# Substitutions in an antibody Fv against a Streptomyces nuclear transport factor 2 family protein

This site asks a binder to satisfy greasy side chains and polar groups at close quarters. The target, a nuclear transport factor 2 family protein from Streptomyces (possibly one domain of it), presents mostly β-strands, where aromatic and aliphatic residues lie among charges and backbone hydrogen-bonding groups.

Target sequence: MFVPEKSETSIDKILVDGADAVALGRFSLVVKANGRHLSMLVAFHFTVESGYLVRLHLYEDTDLVARAVTASD

Starting Fv: VH: QVHLVQSGSELKKPGASVKVSCKASGYTFSFKMVKWVRQAPGQGLEWMGWIRRVYSMPAYAQGFTGRFVFSLDTSVDTAFLEISSLKTEDTGIYYCATDLDDSDDEYTVPMTGAAVWGRGTLVTVSS VL: QSVLTQPPSASGTPGQSVNISCSGSSSNGGFYGVYWYQQLPGTAPKLLIYRYDERPSGVPDRFSGSKSDTSASLAISGLRSEDEADYYCATFELSTLLWLFGGGTKLTVL

Predicted complex (target, then binder):
Amino acid sequence: MFVPEKSETSIDKILVDGADAVALGRFSLVVKANGRHLSMLVAFHFTVESGYLVRLHLYEDTDLVARAVTASD
Amino acid sequence: QVHLVQSGSELKKPGASVKVSCKASGYTFSFKMVKWVRQAPGQGLEWMGWIRRVYSMPAYAQGFTGRFVFSLDTSVDTAFLEISSLKTEDTGIYYCATDLDDSDDEYTVPMTGAAVWGRGTLVTVSS
Amino acid sequence: QSVLTQPPSASGTPGQSVNISCSGSSSNGGFYGVYWYQQLPGTAPKLLIYRYDERPSGVPDRFSGSKSDTSASLAISGLRSEDEADYYCATFELSTLLWLFGGGTKLTVL
């Protein structure tokens, strides 16, 4: 779907509050089929238990991705 | 039981390219995340980065942002590491690794560390 | 960027105990789990300890982990000659979303 060598992740801010940590960042992607560049805000939610990370859950804009990959150019 | 089967040793000249494969076997679904580790001769382990299954989205450690490309082919449960414009300092063993936590949610990644490792692929770059 | 520091070497005799330290600093308020890997000569690394002190199935209980503030320790009791290997600590760095290895400790069993 995306060009692997042009995919990048950047992190802007880390927020930590007890059992939760959140990394706020951005994915930069290039669609293989049409060459479109996509920049998407993302959030990485980490669950902390007993002082260690147990799980990461990614939140991203699936509608933005769907619009970028469709053939409506 | 999950096994990671890596492609065989490679002998290359500077300027060439190499593509290392890492195939999962013994389980019924695709990788959520594959980690890549380099070990130069006589040196320690280096995290090169990882690639997550959703969107084949890689994260590269500093020093691995350029000539190194991670990719996935989920149709054959195989991860790839491609190194272009090979240099003699790229000589080393390249490992793939993955976590075993298998939640149903593709957006959830376990933080169990690298629990399963391939045997490594020796890449030798010499004139 | 965070750095994990290990002693470059450690040694012991069969039957003794040894500790291998792993220390570091983090700009985001400390470690969120320390993982230990064993690498026997000529083999791939193997996970010994995850999340400071948990052992995967099949790892003998003579391997144990512990934590304090910004440091962790791997303890190996009842040393055996087959424990001669390189030992690496690792952690996850939130600011980069990347794993980080320590420099490794070569354990010699005399």
């Amino acid at each position: 779907m995306f060009v692997p060598e042009k995919s990048e992740t950047s992190i802007d801010k880390i927020l930590v509050d007890g059992a939760d940590a959140v990394a706020l960042g951005r994915f930069s992607l290039v669609v293989k089929a049409n060459g479109r560049h996509l920049s998407m805000l993302v959030a990485f939610h980490f669950t902390v238990e007993s002082g260690y990370l147990v799980r990461l859950h990614l939140y991203e804009d699936t509608d933005l991705v769907a619009r970028a990959v469709t053939a409506s150019d | 039981q999950v096994h990671l089967v890596q492609s065989g040793s490679e002998l290359k000249k500077p300027g060439a390219s190499v593509k290392v494969s890492c195939k999962a076997s013994g389980y019924t679904f695709s990788f959520k995340m594959v980690k890549w580790v380099r070990q130069a001769p006589g040196q320690g382990l280096e995290w090169m980065g990882w690639i997550r299954r959703v969107y084949s989205m890689p994260a590269y450690a500093q020093g691995f942002t350029g000539r190194f490309v991670f990719s996935l082919d989920t149709s054959v449960d195989t991860a790839f590491l491609e190194i272009s414009s090979l240099k003699t300092e790229d000589t080393g063993i390249y490992y793939c690794a993955t976590d075993l936590d298998d939640s149903d949610d593709e957006y959830t990644v376990p933080m169990t560390g690298a629990a399963v490792w391939g045997r490594g692929t020796l890449v030798t770059v010499s004139s | 960027q965070s750095v994990l520091t290990q002693p470059p070497s450690a040694s012991g005799t069969p039957g003794q105990s040894v500790n291998i330290s792993c220390s570091g600093s983090s700009s985001n308020g400390g470690f969120y789990g320390v993982y230990w890997y064993q690498q026997l000569p000529g083999t791939a690394p193997k996970l010994l300890i995850y999340r400071y002190d948990e052992r995967p199935s099949g790892v003998p209980d003579r391997f144990s982990g512990s934590k304090s503030d910004t440091s962790a320790s791997l303890a190996i009791s009842g040393l055996r000659s087959e424990d001669e290997a390189d030992y690496y600590c690792a952690t996850f760095e939130l600011s980069t979303l990347l794993w980080l290895f320590g420099g490794g400790t070569k354990l010699t069993v005399l």

All structures here are predicted, and each effect on binding is a computed judgment of the interface, not a measurement. Numbering is sequential along each chain, and binder residues are labelled heavy or light.

At the start, CDR-H3 pairs its backbone with target V54, L56 and L58. CDR-H2 lies against target F27, L29 and E60, while the light chain covers target F44, F46, Y52 and L53.

1. The first variant is heavy Y55W + light L94N. In CDR-H2, the tyrosine touches target F2, E60 and V65 and hydrogen-bonds to E60; in CDR-L3, the leucine rests on target I14 and F46. The predicted effect is negative, so the starting design stands. The variant cannot be placed reliably on the target, leaving no contacts to explain the result or single out either substitution.

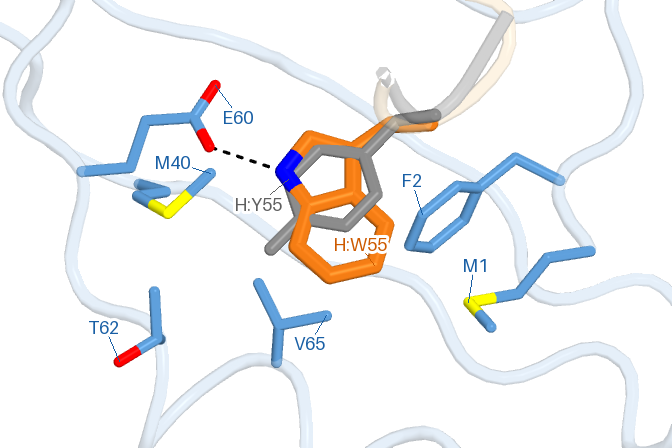
Heavy Y55W, with the old side chain gray, the new one orange, and target residues including F2, E60 and V65 blue. The close-ups each come from a single predicted structure, whose polar contacts are dashed; the text counts only contacts that most of the models share.

2. Heavy M111F changes a CDR-H3 methionine that lies against target L53, V54 and R55 and pairs its backbone with V54. Predicted affinity is about the same, and methionine stays. The ring preserves those contacts and adds target F46 and L56, while light L94 loses target I14. The gain and loss may offset each other.

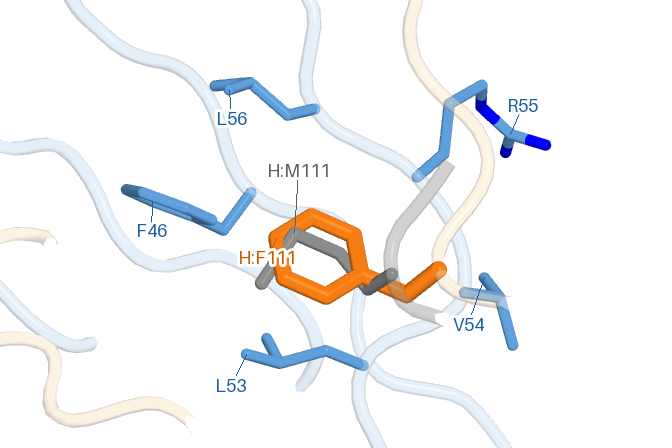
Heavy M111F with target F46 and L53 through L56.

3. Heavy D101E lengthens an acidic CDR-H3 residue that has no consistent contact with the target. The predicted effect is neutral, and the substitution is dropped. Glutamate finds no steady partner either, which probably explains the indifference.

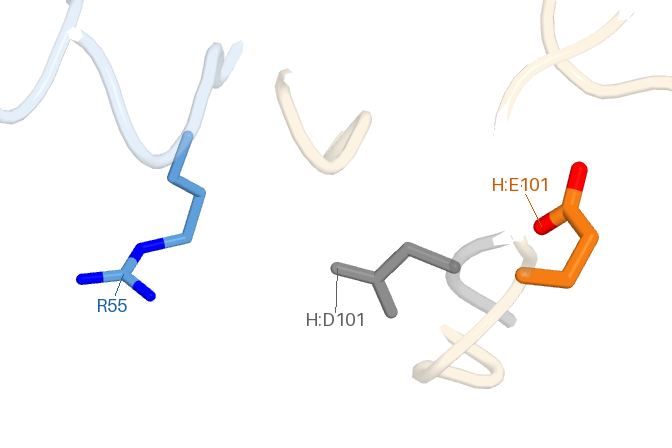
Heavy D101E with target R55.

4. Light L97I moves the branch point of a CDR-L3 side chain that sits on target I11, F44 and F46. Predicted affinity increases, making this the best design so far. Isoleucine keeps I11 and F44 but not F46. Elsewhere, heavy Y55 reaches target M40, heavy P58 gains a backbone hydrogen bond to target T9, and light L94 meets target L53. The β-branched shape may let the whole Fv settle more closely.

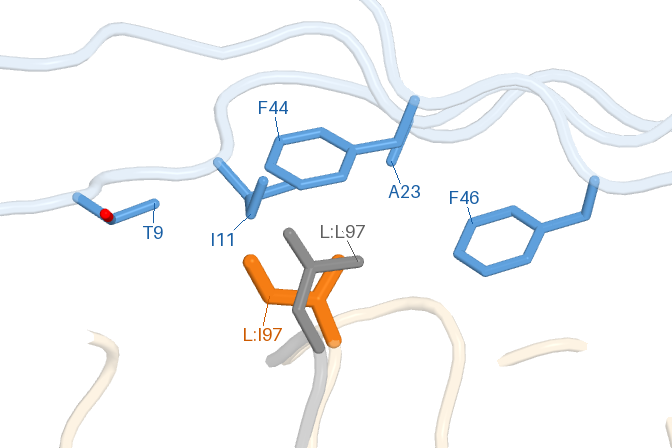
Light L97I with target T9, I11, A23, F44 and F46.

5. Heavy T108V + light R51L makes two polar positions hydrophobic. The CDR-H3 threonine touches target R55 and hydrogen-bonds to H57; the CDR-L2 arginine lies on target Y52 and V54 and bonds to the V54 backbone. The variant is inferior by the score and is set aside. Both replacements still touch those neighbours, but their hydrogen bonds are gone, as is the one from light E54 to target Y52. Packing apparently cannot replace these bonds, though neither substitution is tested alone.

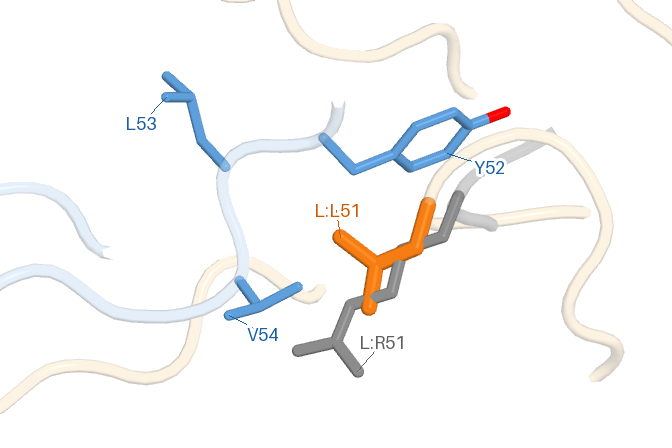
Light R51L with target Y52, L53 and V54.

6. Heavy Y107F removes the hydroxyl from a CDR-H3 residue that leans on target E60 and pairs backbones with target L58. Predicted affinity hardly moves, so tyrosine remains. Phenylalanine retains both interactions, adding contact with target T62 and a backbone hydrogen bond to target H57. The hydroxyl seems dispensable in this setting.

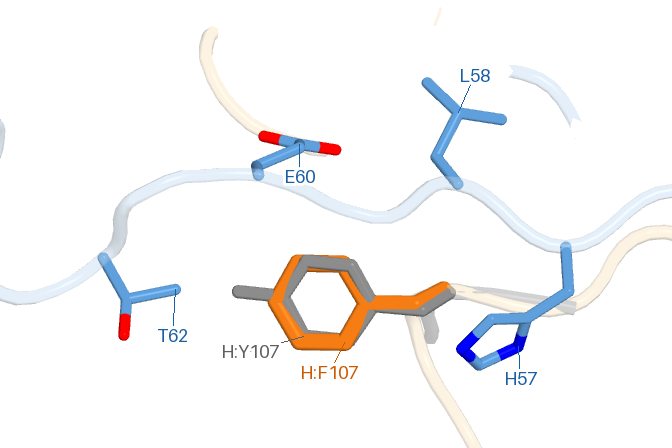
Heavy Y107F with target H57, L58, E60 and T62.

7. Light G33F puts a ring on a CDR-L1 glycine that only grazes target G51 and Y52. Predicted affinity decreases, and glycine is kept. The phenylalanine reaches target L53, but hydrogen bonds involving backbone disappear between light Y32 and target L53, light R51 and target V54, and heavy P58 and target T9. The added bulk probably shifts the Fv out of alignment.

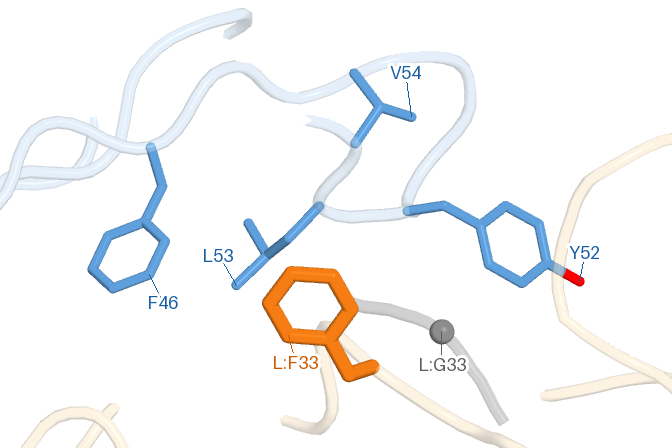
Light G33F with target F46, Y52, L53 and V54.

8. Light I97M exchanges the isoleucine on target I11 and F44 for a longer, unbranched chain. The predicted effect is negative, so isoleucine stays. Methionine adds target F46 and heavy Y55 regains its bond to target E60, while light L94 loses target L53. The contacts do not clearly explain the decline; a compact, less flexible side chain may simply fit better.

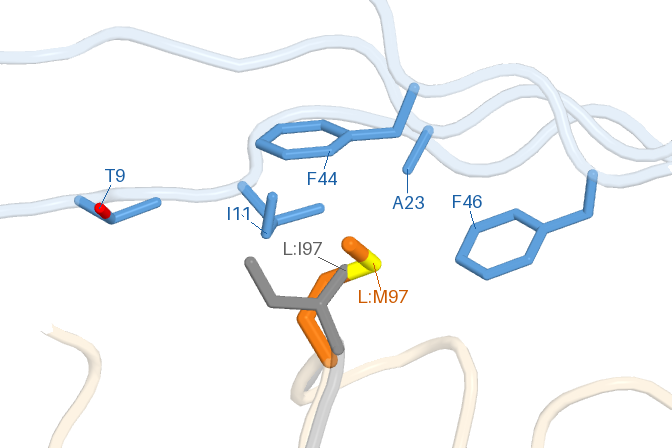
Light I97M with target T9, I11, A23, F44 and F46.

9. In heavy R52L + heavy V109T, the CDR-H2 arginine being replaced touches target L58 and forms a salt bridge with E60, while the CDR-H3 valine pairs backbones with target L56. Predicted affinity is higher, and both substitutions join light L97I in the best design so far. Leucine only brushes target F27, F44 and L58, and threonine keeps the backbone bond. Nearby, heavy W50 now meets target F44, heavy V54 meets target L58, and heavy Y55 hydrogen-bonds to target E60. Removing a long, charged chain may let CDR-H2 close onto this hydrophobic patch, but the credit belongs to the pair.

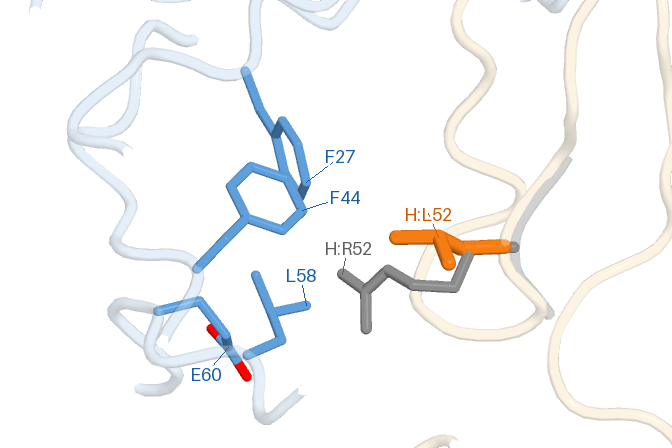
Heavy R52L with target F27, F44, L58 and E60.

10. Light Y52W enlarges the CDR-L2 ring that rests against target Y52. The variant is equivalent by the score and is not adopted. Tryptophan holds that contact and adds a hydrogen bond to the backbone of target G51, which may do little more than replace a bond to water.

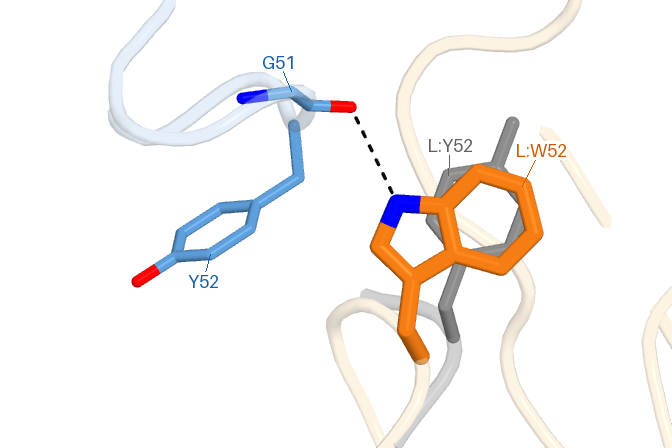
Light Y52W with target G51 and Y52.

11. Heavy P110A replaces a CDR-H3 proline in glancing contact with target V54 and R55. Predicted affinity is essentially unchanged, and proline stays. Alanine just skims V54, suggesting that the proline ring contributes little to the interface.

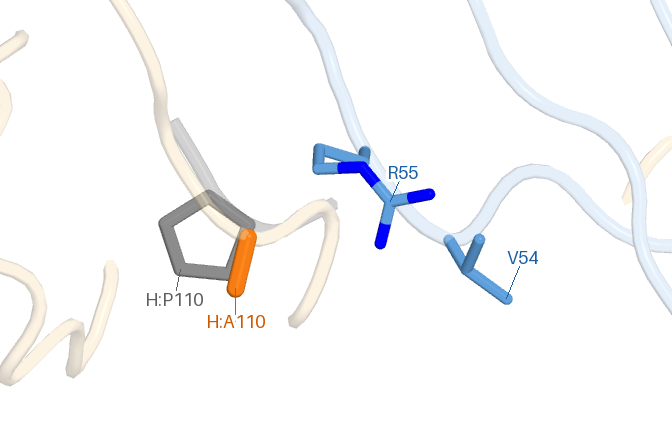
Heavy P110A with target V54 and R55.

12. Heavy M111F returns, now as heavy M111F + light Y32M. The heavy methionine here touches target F46, L53, V54 and R55; the CDR-L1 tyrosine covers target V48 and L53 and pairs backbones with L53. Predicted affinity is lower, and neither is kept. Phenylalanine again adds target L56, but light M32 loses V48 and the backbone bond, and light E54 no longer bonds to target Y52. Since heavy M111F alone is neutral, albeit in the starting design, light Y32M is the likelier cause.

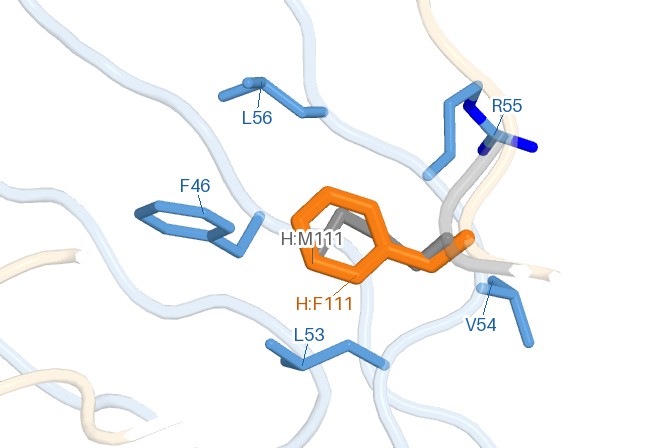
Heavy M111F with target F46, L53, V54, R55 and L56.

13. Light S95A + light I97E alters CDR-L3, where the serine lightly brushes target I11 and I14 and the isoleucine now contacts target I11, F44 and F46. The predicted effect is strongly negative, and the variant is discarded. Alanine makes no lasting contact. Glutamate leaves both phenylalanines, lying against target S10 and I11 and bonding to the I11 backbone. Heavy W50 loses target F44, heavy M57 loses target L29, and light Y32 loses its backbone bond. A charge on this hydrophobic patch probably displaces the Fv, although the alanine's share is not isolated.

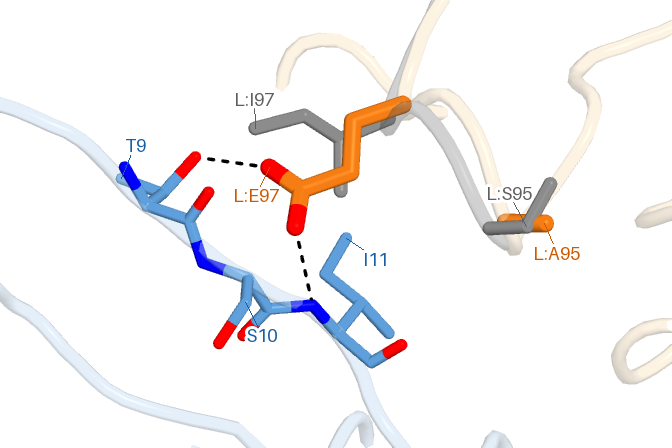
Light S95A + light I97E with target T9, S10 and I11, the old binder laid onto the new pose.

14. Light Y52F takes the hydroxyl off the ring that contacts target Y52. There is no appreciable change in predicted affinity, and tyrosine is retained. Phenylalanine makes the same contact. Together with the tryptophan result, this suggests that any of these aromatic rings will serve.

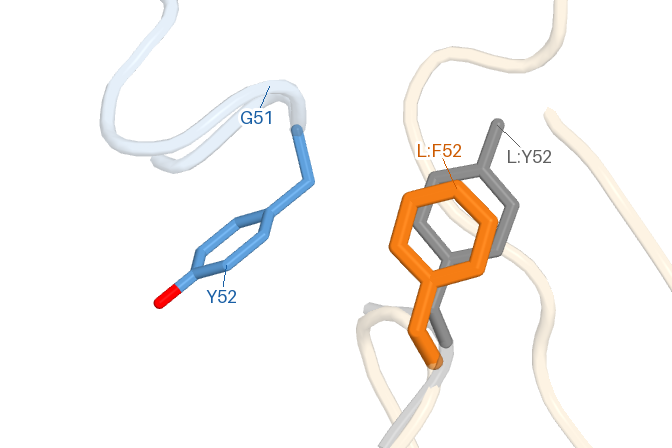
Light Y52F with target G51 and Y52.

15. Light Y32L + light Y52F replaces the tyrosine on target V48 and L53 along with the one on target Y52. The predicted effect is neutral, leaving the best design so far in place. Phenylalanine keeps its contact, and leucine gives up V48 but holds both the packing and the backbone bond with L53. Methionine at light position 32 loses that bond, so the backbone pairing appears to matter more than the ring.

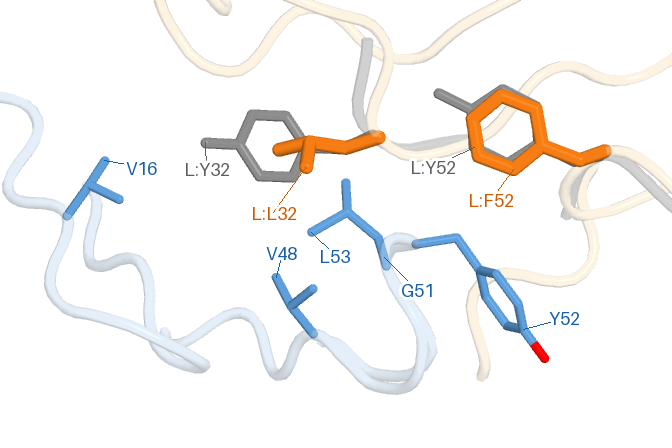
Light Y32L + light Y52F with target V16, V48, G51, Y52 and L53.

16. Heavy Y55F + heavy D105E changes a tyrosine that touches target F2, M40, E60 and V65 and hydrogen-bonds to E60, plus a CDR-H3 aspartate that grazes target H57. Predicted affinity decreases, and both are dropped. Glutamate remains marginal. Phenylalanine gains target F27 but cannot bond to E60, and heavy M57 moves from target S7, E8 and L29 to F44 and L58. The hydroxyl may hold CDR-H2 in position, though this pair cannot prove it.

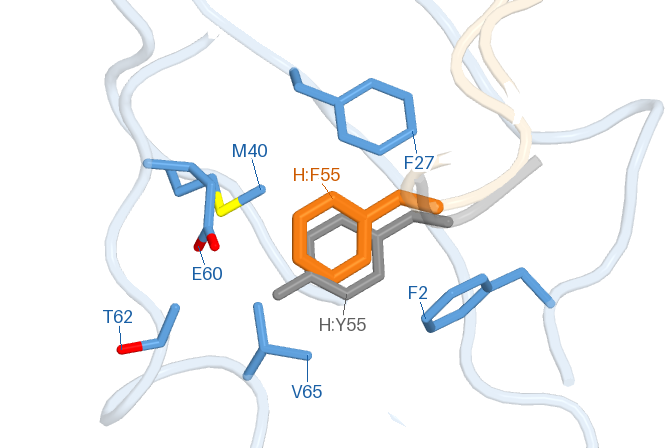
Heavy Y55F with target F2, F27, M40, E60, T62 and V65.

The best design overall is variant 9, carrying heavy R52L + heavy V109T + light L97I. It is far superior to the start by the score, and its interface is predicted with confidence.

Final Fv: VH: QVHLVQSGSELKKPGASVKVSCKASGYTFSFKMVKWVRQAPGQGLEWMGWILRVYSMPAYAQGFTGRFVFSLDTSVDTAFLEISSLKTEDTGIYYCATDLDDSDDEYTTPMTGAAVWGRGTLVTVSS VL: QSVLTQPPSASGTPGQSVNISCSGSSSNGGFYGVYWYQQLPGTAPKLLIYRYDERPSGVPDRFSGSKSDTSASLAISGLRSEDEADYYCATFELSTILWLFGGGTKLTVL

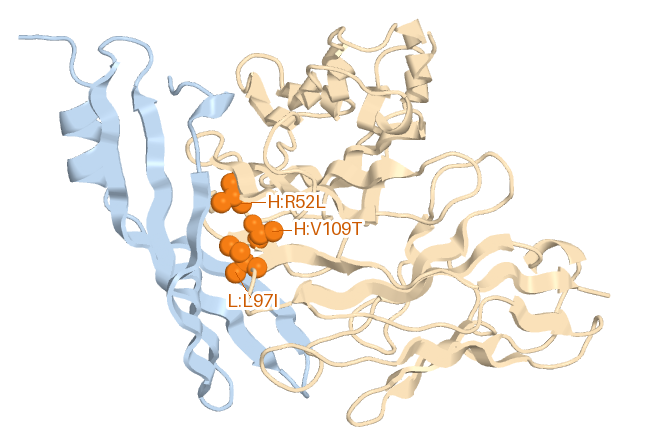
The final complex, with the target pale blue, the binder pale orange, and side chains that differ from the start as orange spheres.

The predictions favor a binder that keeps its backbone paired with the target strand: heavy Y107, T109 and M111 with target L58, L56 and V54, continued by light Y32 with target L53. Beside that pairing, they prefer isoleucine to leucine or methionine at light 97, against target I11 and F44. They also favor leucine at heavy 52 together with threonine at heavy 109, with heavy W50 and V54 covering target F44 and L58, even at the cost of a salt bridge.

The polar contacts that appear worth keeping, judging from paired substitutions, are heavy Y55 to target E60, heavy T108 to target H57, and light R51 to the target V54 backbone. Light 52 accepts tyrosine, phenylalanine or tryptophan, and heavy 107 and 111 tolerate phenylalanine, without predicted gain. The predictions argue against bulk at light 33, against trading hydrogen bonds to the target strand for packing, and most of all against the CDR-L3 change that puts an acid at light 97, beside target F44 and F46.